# Designing a nanobody against an HTH cro/C1-type domain-containing protein

The target is an HTH cro/C1-type domain-containing protein from Eubacteriales.

Target sequence: MMNYAGLDKELLLERAGEFIVNARKKNGITQEGLLRLIDKGCNLNMDRNTLSLIERGRVATNWLNLMVIQHVLGFSFDDFINFVTNPDS

Starting nanobody, numbered sequentially rather than by an antibody scheme: QVQLQESGGGLVQAGGSLRLSCAASGRISSSYEIGWFRQAPGTEREFVAAIFLLGGITYYADSVKGRFTISIDKAKNTVYLQMNSLKPEDTAVYYCAALDLSDDDGPFDYWGQGTQVTVSS

Here is the predicted structure of the unmutated complex.
Amino acid sequence: MMNYAGLDKELLLERAGEFIVNARKKNGITQEGLLRLIDKGCNLNMDRNTLSLIERGRVATNWLNLMVIQHVLGFSFDDFINFVTNPDS
Amino acid sequence: QVQLQESGGGLVQAGGSLRLSCAASGRISSSYEIGWFRQAPGTEREFVAAIFLLGGITYYADSVKGRFTISIDKAKNTVYLQMNSLKPEDTAVYYCAALDLSDDDGPFDYWGQGTQVTVSS
Repeated sequence: MMNYAGLDKELLLERAGEFIVNARKKNGITQEGLLRLIDKGCNLNMDRNTLSLIERGRVATNWLNLMVIQHVLGFSFDDFINFVTNPDS
Repeated sequence: QVQLQESGGGLVQAGGSLRLSCAASGRISSSYEIGWFRQAPGTEREFVAAIFLLGGITYYADSVKGRFTISIDKAKNTVYLQMNSLKPEDTAVYYCAALDLSDDDGPFDYWGQGTQVTVSS
């Protein structure tokens, strides 16, 4: 029964996944490309299914996975929070 | 598509330094990964170092870590491999290669012609 910024868990996860998809596509790379960046850049062998579930808003990933995704894609956490919590924009 | 041209190879004494260049022509975008590979006679081509143009993230083979540094000059579309503390076992033909992360294809798709590095004792 999570509520944050007037949003339930489902909407928060959908928005988070959407932001990550947008950030990845803005950088012009595929899911495989992102997995490769995470593997080579962070020594973390993230499963393809895990990334797919995160992007589709189907899991609440751990904060470490979010940190490595942010590190390799280079987005700001302020932009992430603003996007996730402001569905009207 | 990308075309790659290596330069900077040569003969150097052990303990010396060399800088290889990989000039890329055509479109290079942040989606590219550029790497260096090497091959000595009678051996398989081996990975040396790579850089992701996205964020400048680099990684190295264990055998060169601490001695070699990969870098990019984006204004010149040129990737460099600075090789310090060279050893005779570093002797090989060095190849520059590119992989476009906007495609799902691995391995590296574009290759240069190679440049010879010879390290004498």

Every structure and binding outcome described here is computed, not measured.

1. The first round changes Gly55 to Asn in the binder's CDR2, where the glycine makes no steady contact with the target. The replacement is evaluated for its effect on binding, and the prediction is favorable. Asn55 forms a hydrogen bond to the backbone of target Val72, so the gain probably comes from placing a polar side chain within reach of a main-chain partner. This design becomes the incumbent, the best so far and the basis for the next round.

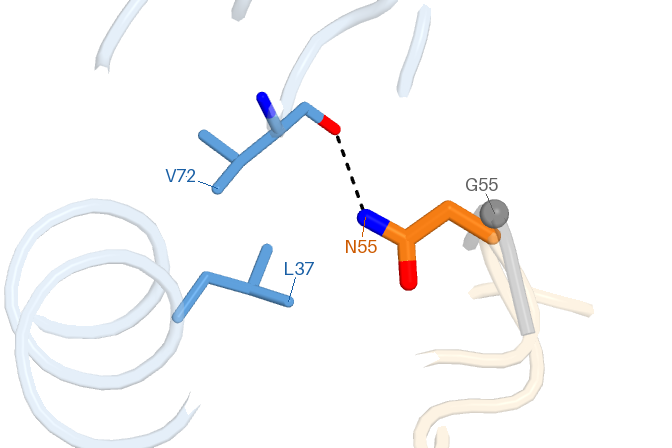
Gly55 to Asn beside target Leu37 and Val72, with the old residue in gray, the new one in orange and target residues in blue. The close-ups each come from a single predicted structure, whose polar contacts are dashed; only those that persist from model to model count as bonds in the text.

2. Next comes Leu54 to Asn, at a CDR2 position that packs against target Asn27. The variant is predicted to lose much of its affinity. It has no reliable modelled pose, so its contacts cannot be read, but a plausible explanation is that this spot needs a nonpolar surface that the amide cannot supply. Leu54 stays.

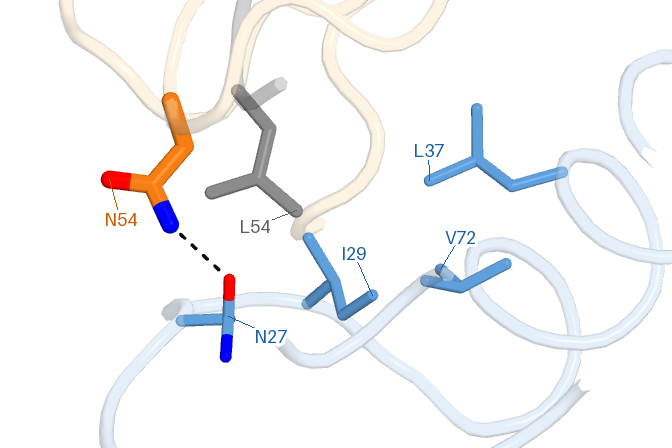
Leu54 to Asn, with target Asn27, Ile29, Leu37 and Val72.

3. Phe52 to Ile replaces a CDR2 ring that lies against Arg36, Leu37 and Lys40 on a target helix. The computed binding verdict is that it has worsened sharply. Ile52 still meets Leu37 and Lys40 but loses Arg36, and new packing by binder Ile57 on Lys40 and Leu101 on Arg36 does not compensate. A flat ring probably covers the leucine and the long stems of the basic residues better than a smaller, branched group. The incumbent stands.

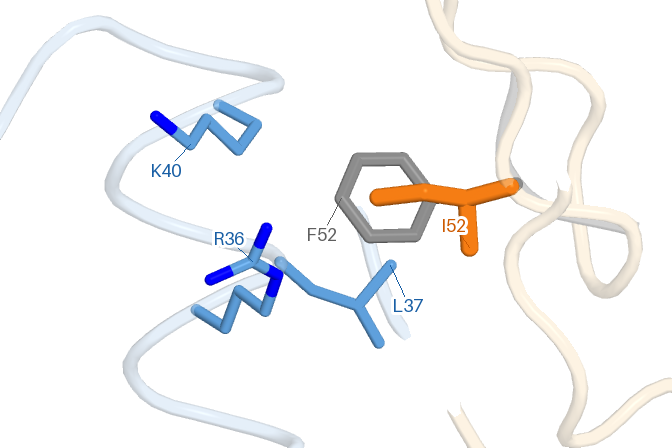
Phe52 to Ile, with target Arg36, Leu37 and Lys40.

4. In CDR3, Asp104 to Glu lengthens an acidic side chain that only grazes target Thr30 and Glu32. The modelled complex is likely no tighter or looser than the incumbent's. Glu104 packs on Thr30 and reaches target Arg48 to form a salt bridge. That pairing may barely repay the cost of shedding water and ordering a flexible side chain. Asp104 is retained.

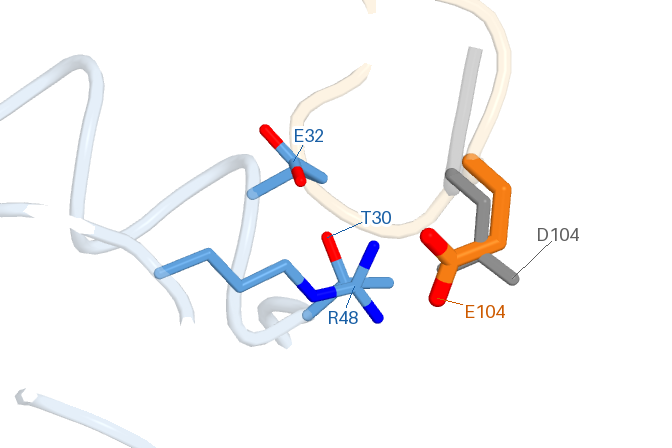
Asp104 to Glu, with target Thr30, Glu32 and Arg48.

5. This round combines Asp103 to Arg with Gly106 to Met, both in CDR3. Asp103 hydrogen-bonds through its backbone to target Thr30, while Gly106 has no steady contact. In the model, the pair renders the binder stickier toward the target. Arg103 keeps the backbone bond, Met106 packs on target Glu32, Gly33 and Arg36, and binder Leu101 also gains contact with Arg36. Methionine could suit the shallow surface over a helical glycine, and removing an acid near Glu32 might also help, but the two effects are not separated. Both replacements enter the incumbent.

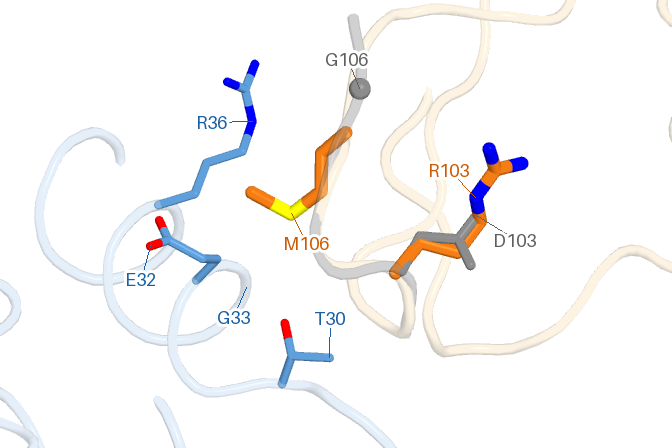
Asp103 to Arg and Gly106 to Met, with target Thr30, Glu32, Gly33 and Arg36.

6. Consider Leu54 to Ile, which reshapes the CDR2 side chain resting on target Asn27 and tends, in the prediction, to leave binding alone. Ile54 keeps that contact and adds target Ile29 and Leu37, without evident benefit. Together with round 2, this suggests that nonpolar character matters more here than the exact branching. The incumbent keeps leucine.

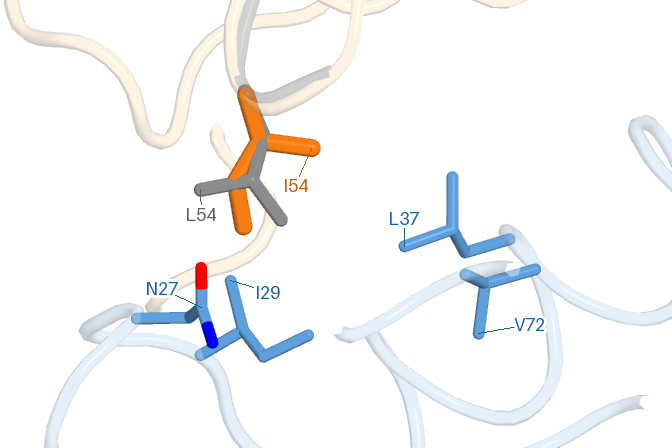
Leu54 to Ile, with target Asn27, Ile29, Leu37 and Val72.

7. Phe52 to Trp enlarges the ring that packs on target Arg36, Leu37 and Lys40. The call on predicted binding is strongly unfavorable. Trp52 keeps Leu37 but otherwise trades its partners for Asn27, Ile29 and Val72, and binder Asn55 gains a hydrogen bond to Asn27. Meanwhile CDR3 loses the packing of Leu101 on Arg36 and the contacts of Arg103 and Asp104 with Thr30. The larger ring apparently cannot sit where phenylalanine does and disturbs the neighboring loop. Phe52 remains.

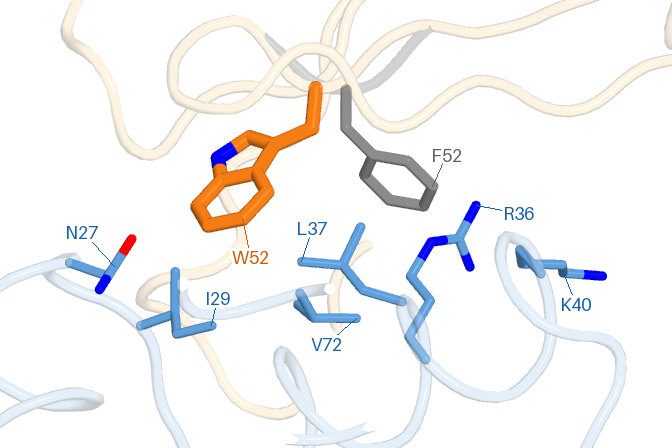
Phe52 to Trp, with target Asn27, Ile29, Arg36, Leu37, Lys40 and Val72.

8. Arg103 to Gly strips the side chain from a CDR3 residue whose backbone bonds to target Thr30. The variant is expected to keep about the affinity of the incumbent. Gly103 makes the same bond, although binder Asp104 stops packing on Thr30. The arginine side chain thus seems dispensable, which points toward Met106 in round 5 without excluding a benefit from losing the aspartate. Arg103 is carried forward.

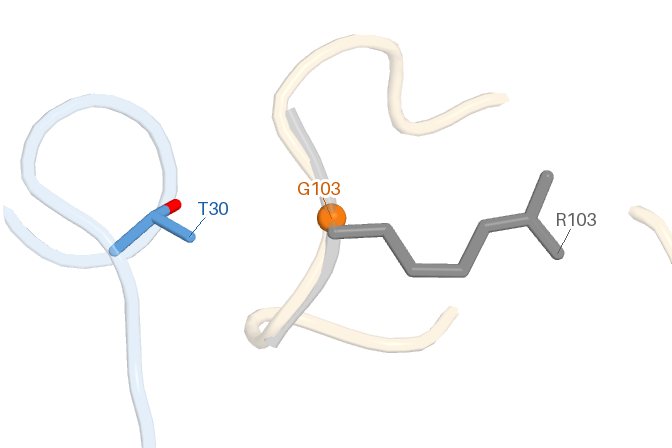
Arg103 to Gly, with target Thr30.

9. Pro107 to Lys alters a CDR3 residue that has no steady contact with the target. The binding verdict, as computed, is improved. Lys107 makes no steady contact either, and binder Asp104 loses its packing on Thr30, so the contacts do not explain the gain. Releasing proline's backbone constraint may let the loop settle more comfortably. The variant becomes the incumbent.

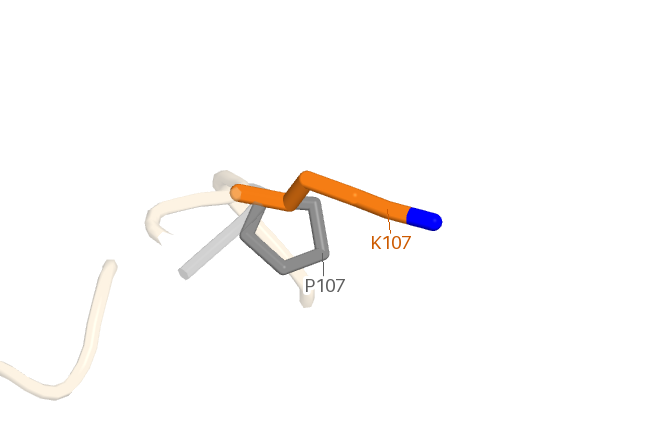
Pro107 to Lys, with no target residue close enough to be drawn.

10. Ser102 to Gly trims a CDR3 residue that brushes the target loop of Gly28, Ile29 and Thr30. The predicted complex is about as tight as the incumbent's. Gly102 brushes the same residues, suggesting that the serine hydroxyl contributes little. Ser102 stays.

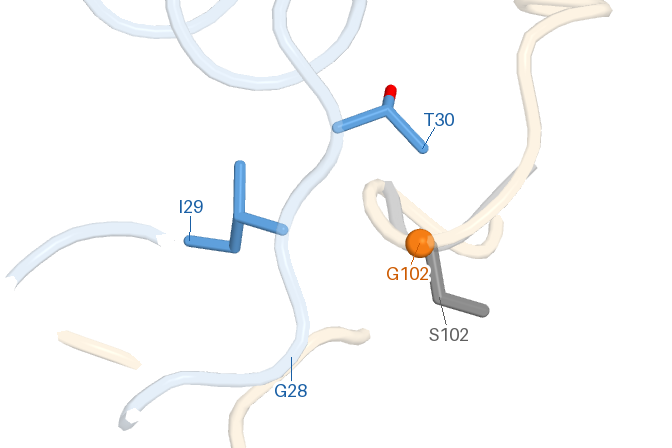
Ser102 to Gly, with target Gly28, Ile29 and Thr30.

11. Ser102 to Val puts a branched, nonpolar group in place of the serine that skims that target loop. In the model, this renders the binder far less sticky. Val102 still lightly touches Gly28 and Thr30, though no longer Ile29, a change too small to explain the result. Since glycine is tolerated, branching next to the backbone may crowd or strain this stretch of CDR3. The replacement is dropped.

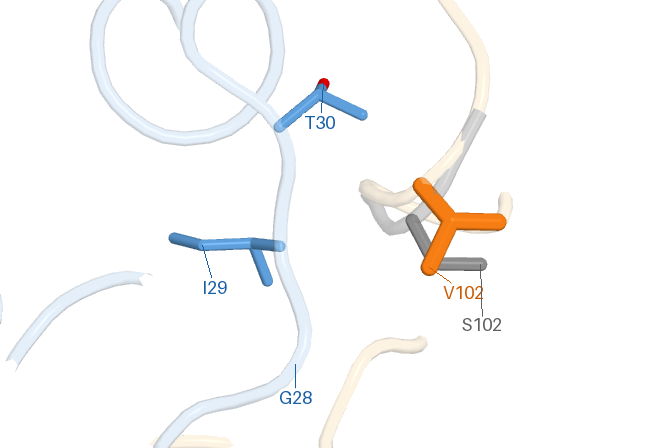
Ser102 to Val, with target Gly28, Ile29 and Thr30.

12. Consider Leu101 to Val in CDR3, where leucine packs on target Ile29, Gly33, Arg36 and Leu37 and its backbone hydrogen-bonds to Thr30, including Thr30's main chain. The replacement is predicted to worsen binding greatly. Val101 preserves the backbone bonds but packs only on Ile29, which binder Leu54 now also contacts. Valine is probably too short to fill the space between the target's loop and helix, and the hydrogen bonds alone seem insufficient. Leu101 is retained.

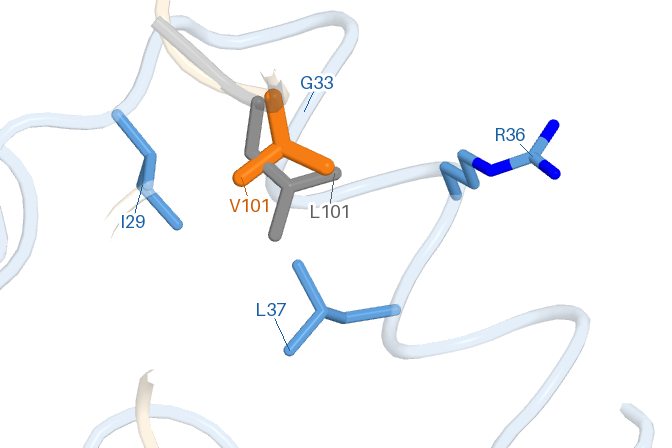
Leu101 to Val, with target Ile29, Gly33, Arg36 and Leu37.

13. This round pairs Ser31 to Gly in CDR1 with Arg103 to Tyr in CDR3. Ser31 lightly touches target Gly28 and Ile29, and the Arg103 backbone bonds to Thr30. The computed call on binding is unfavorable. Gly31 grazes Asn27 and Ile29, while Tyr103 loses the bond and merely brushes Thr30. Binder Asp104 gains a hydrogen bond to Thr30 and packs on Glu32. Either the shift in CDR3 or added flexibility in CDR1 could be responsible, and neither replacement is kept.

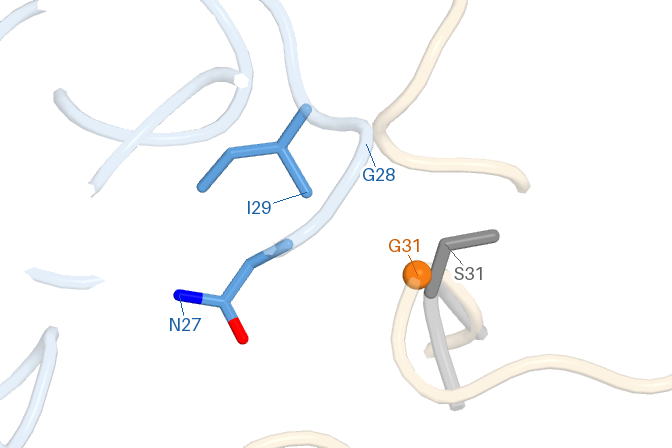
Ser31 to Gly, with target Asn27, Gly28 and Ile29.

14. Ser31 to Ala removes only the hydroxyl from the CDR1 residue bordering target Gly28 and Ile29. The variant is expected to match the incumbent's affinity fairly closely. Ala31 makes glancing contact with those residues and Asn27, so a small side chain seems to serve here whether or not it is polar. The incumbent is unchanged.

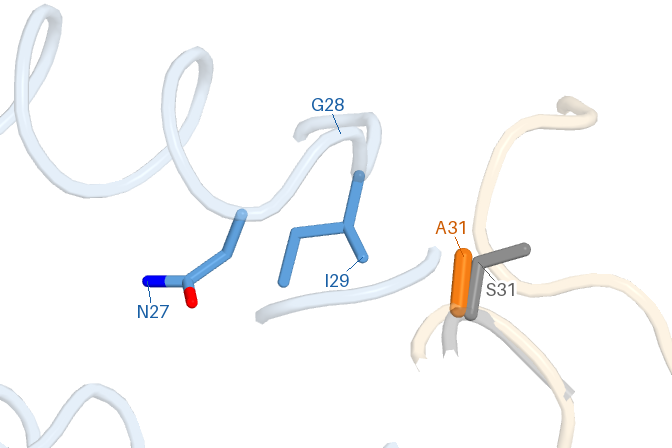
Ser31 to Ala, with target Asn27, Gly28 and Ile29.

15. Ser102 to His and Met106 to Ser are made together in CDR3. Ser102 skims target Gly28, Ile29 and Thr30, while Met106 packs on Glu32, Gly33 and Arg36. The predicted binding verdict is worsened. His102 gains a hydrogen bond to the Gly28 backbone, but Ser106 only just reaches Glu32 and Arg36. Lost methionine packing is a plausible cause, although histidine's bulk at 102 may share the blame. Both replacements are discarded.

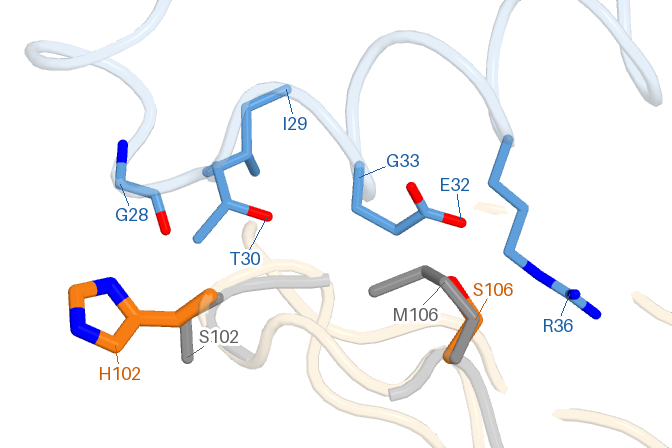
Ser102 to His and Met106 to Ser, with target Gly28, Ile29, Thr30, Glu32, Gly33 and Arg36.

16. Ser31 to Val adds a branch to the CDR1 residue that grazes target Gly28 and Ile29. The modelled complex is likely much looser than the incumbent's. Val31 has no steady contact, and the pose shifts: binder Tyr32 now packs on Ile29 and Gly33 and bonds to the Gly33 backbone, while Leu101 loses Gly33 and its bonds to Thr30. Since alanine is tolerated, valine's extra bulk probably favors an arrangement that unseats CDR3. Ser31 remains.

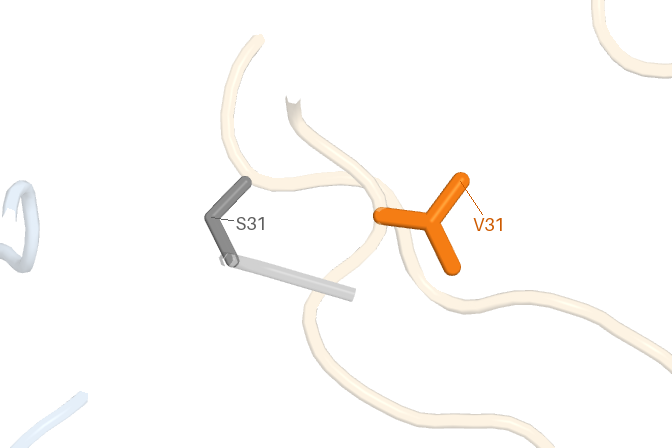
Ser31 to Val, with the old binder laid onto the new pose and no target residue close enough to be drawn.

17. Leu99 to Gly and Asp104 to Ser shorten two CDR3 residues. Leu99 packs on target Arg36, and Asp104 lightly touches Thr30 and Glu32. In the model, the pair renders the binder much less sticky. Gly99 has no steady contact, whereas Ser104 grazes the same residues as aspartate. Uncovering Arg36 or loosening the loop at 99 is the likelier explanation, but neither replacement is tested alone. The incumbent stands.

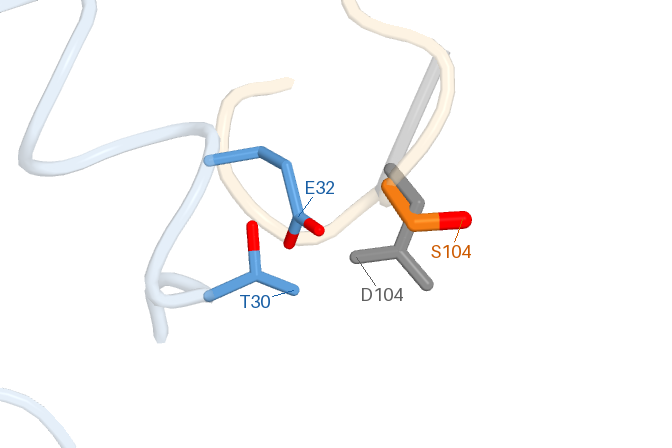
Asp104 to Ser, with target Thr30 and Glu32.

The best design overall comes from round 9 and carries Gly55 to Asn, Asp103 to Arg, Gly106 to Met and Pro107 to Lys. It is predicted to bind far better than the starting nanobody, with a confidently modelled interface.

Final sequence: QVQLQESGGGLVQAGGSLRLSCAASGRISSSYEIGWFRQAPGTEREFVAAIFLLNGITYYADSVKGRFTISIDKAKNTVYLQMNSLKPEDTAVYYCAALDLSRDDMKFDYWGQGTQVTVSS

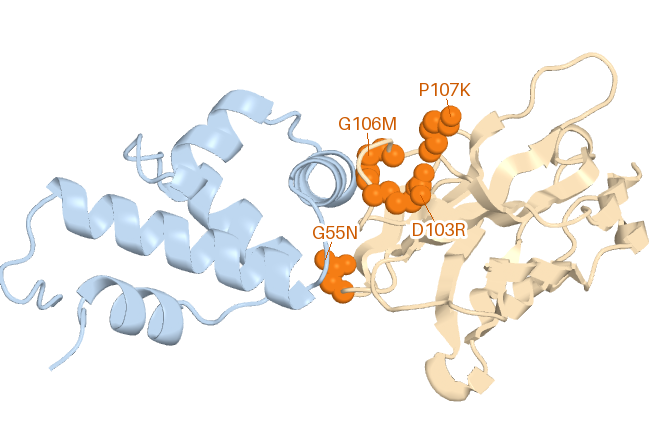
The whole final complex, with the target in pale blue, the binder in pale orange and side chains that differ from the start as orange spheres.

The predictions favor a binder that covers the target's helical face from Glu32 to Lys40 and holds the adjoining loop at Thr30. Target Arg36 is central: it forms a salt bridge with binder Glu33, hydrogen-bonds to Tyr59, and is packed by Phe52, Leu99, Leu101 and Met106. Glu33 and Tyr59 are never varied, so their importance is inferred from contacts alone.

The clearest preferences in the binder are phenylalanine at 52 and leucine at 101, whose size and shape appear to match the surface around target Leu37. Position 54 favors a nonpolar residue, either leucine or isoleucine, and asparagine at 55 supplies a hydrogen bond to the backbone of target Val72. Leucine at 99 and methionine at 106 look worth keeping, though the evidence comes from paired replacements. Position 103 seems to contribute mainly through its backbone, and lysine is favored over proline at 107 for reasons the contacts leave open.

The predictions disfavor isoleucine or tryptophan at 52, asparagine at 54, shortening Leu101, and valine at 31 or 102, where small residues fit best. Added contacts, even a salt bridge to target Arg48, bring no assured gain in predicted affinity. The favored designs preserve both the packing around target Arg36 and Leu37 and the backbone hydrogen bonds from CDR3 to target Thr30.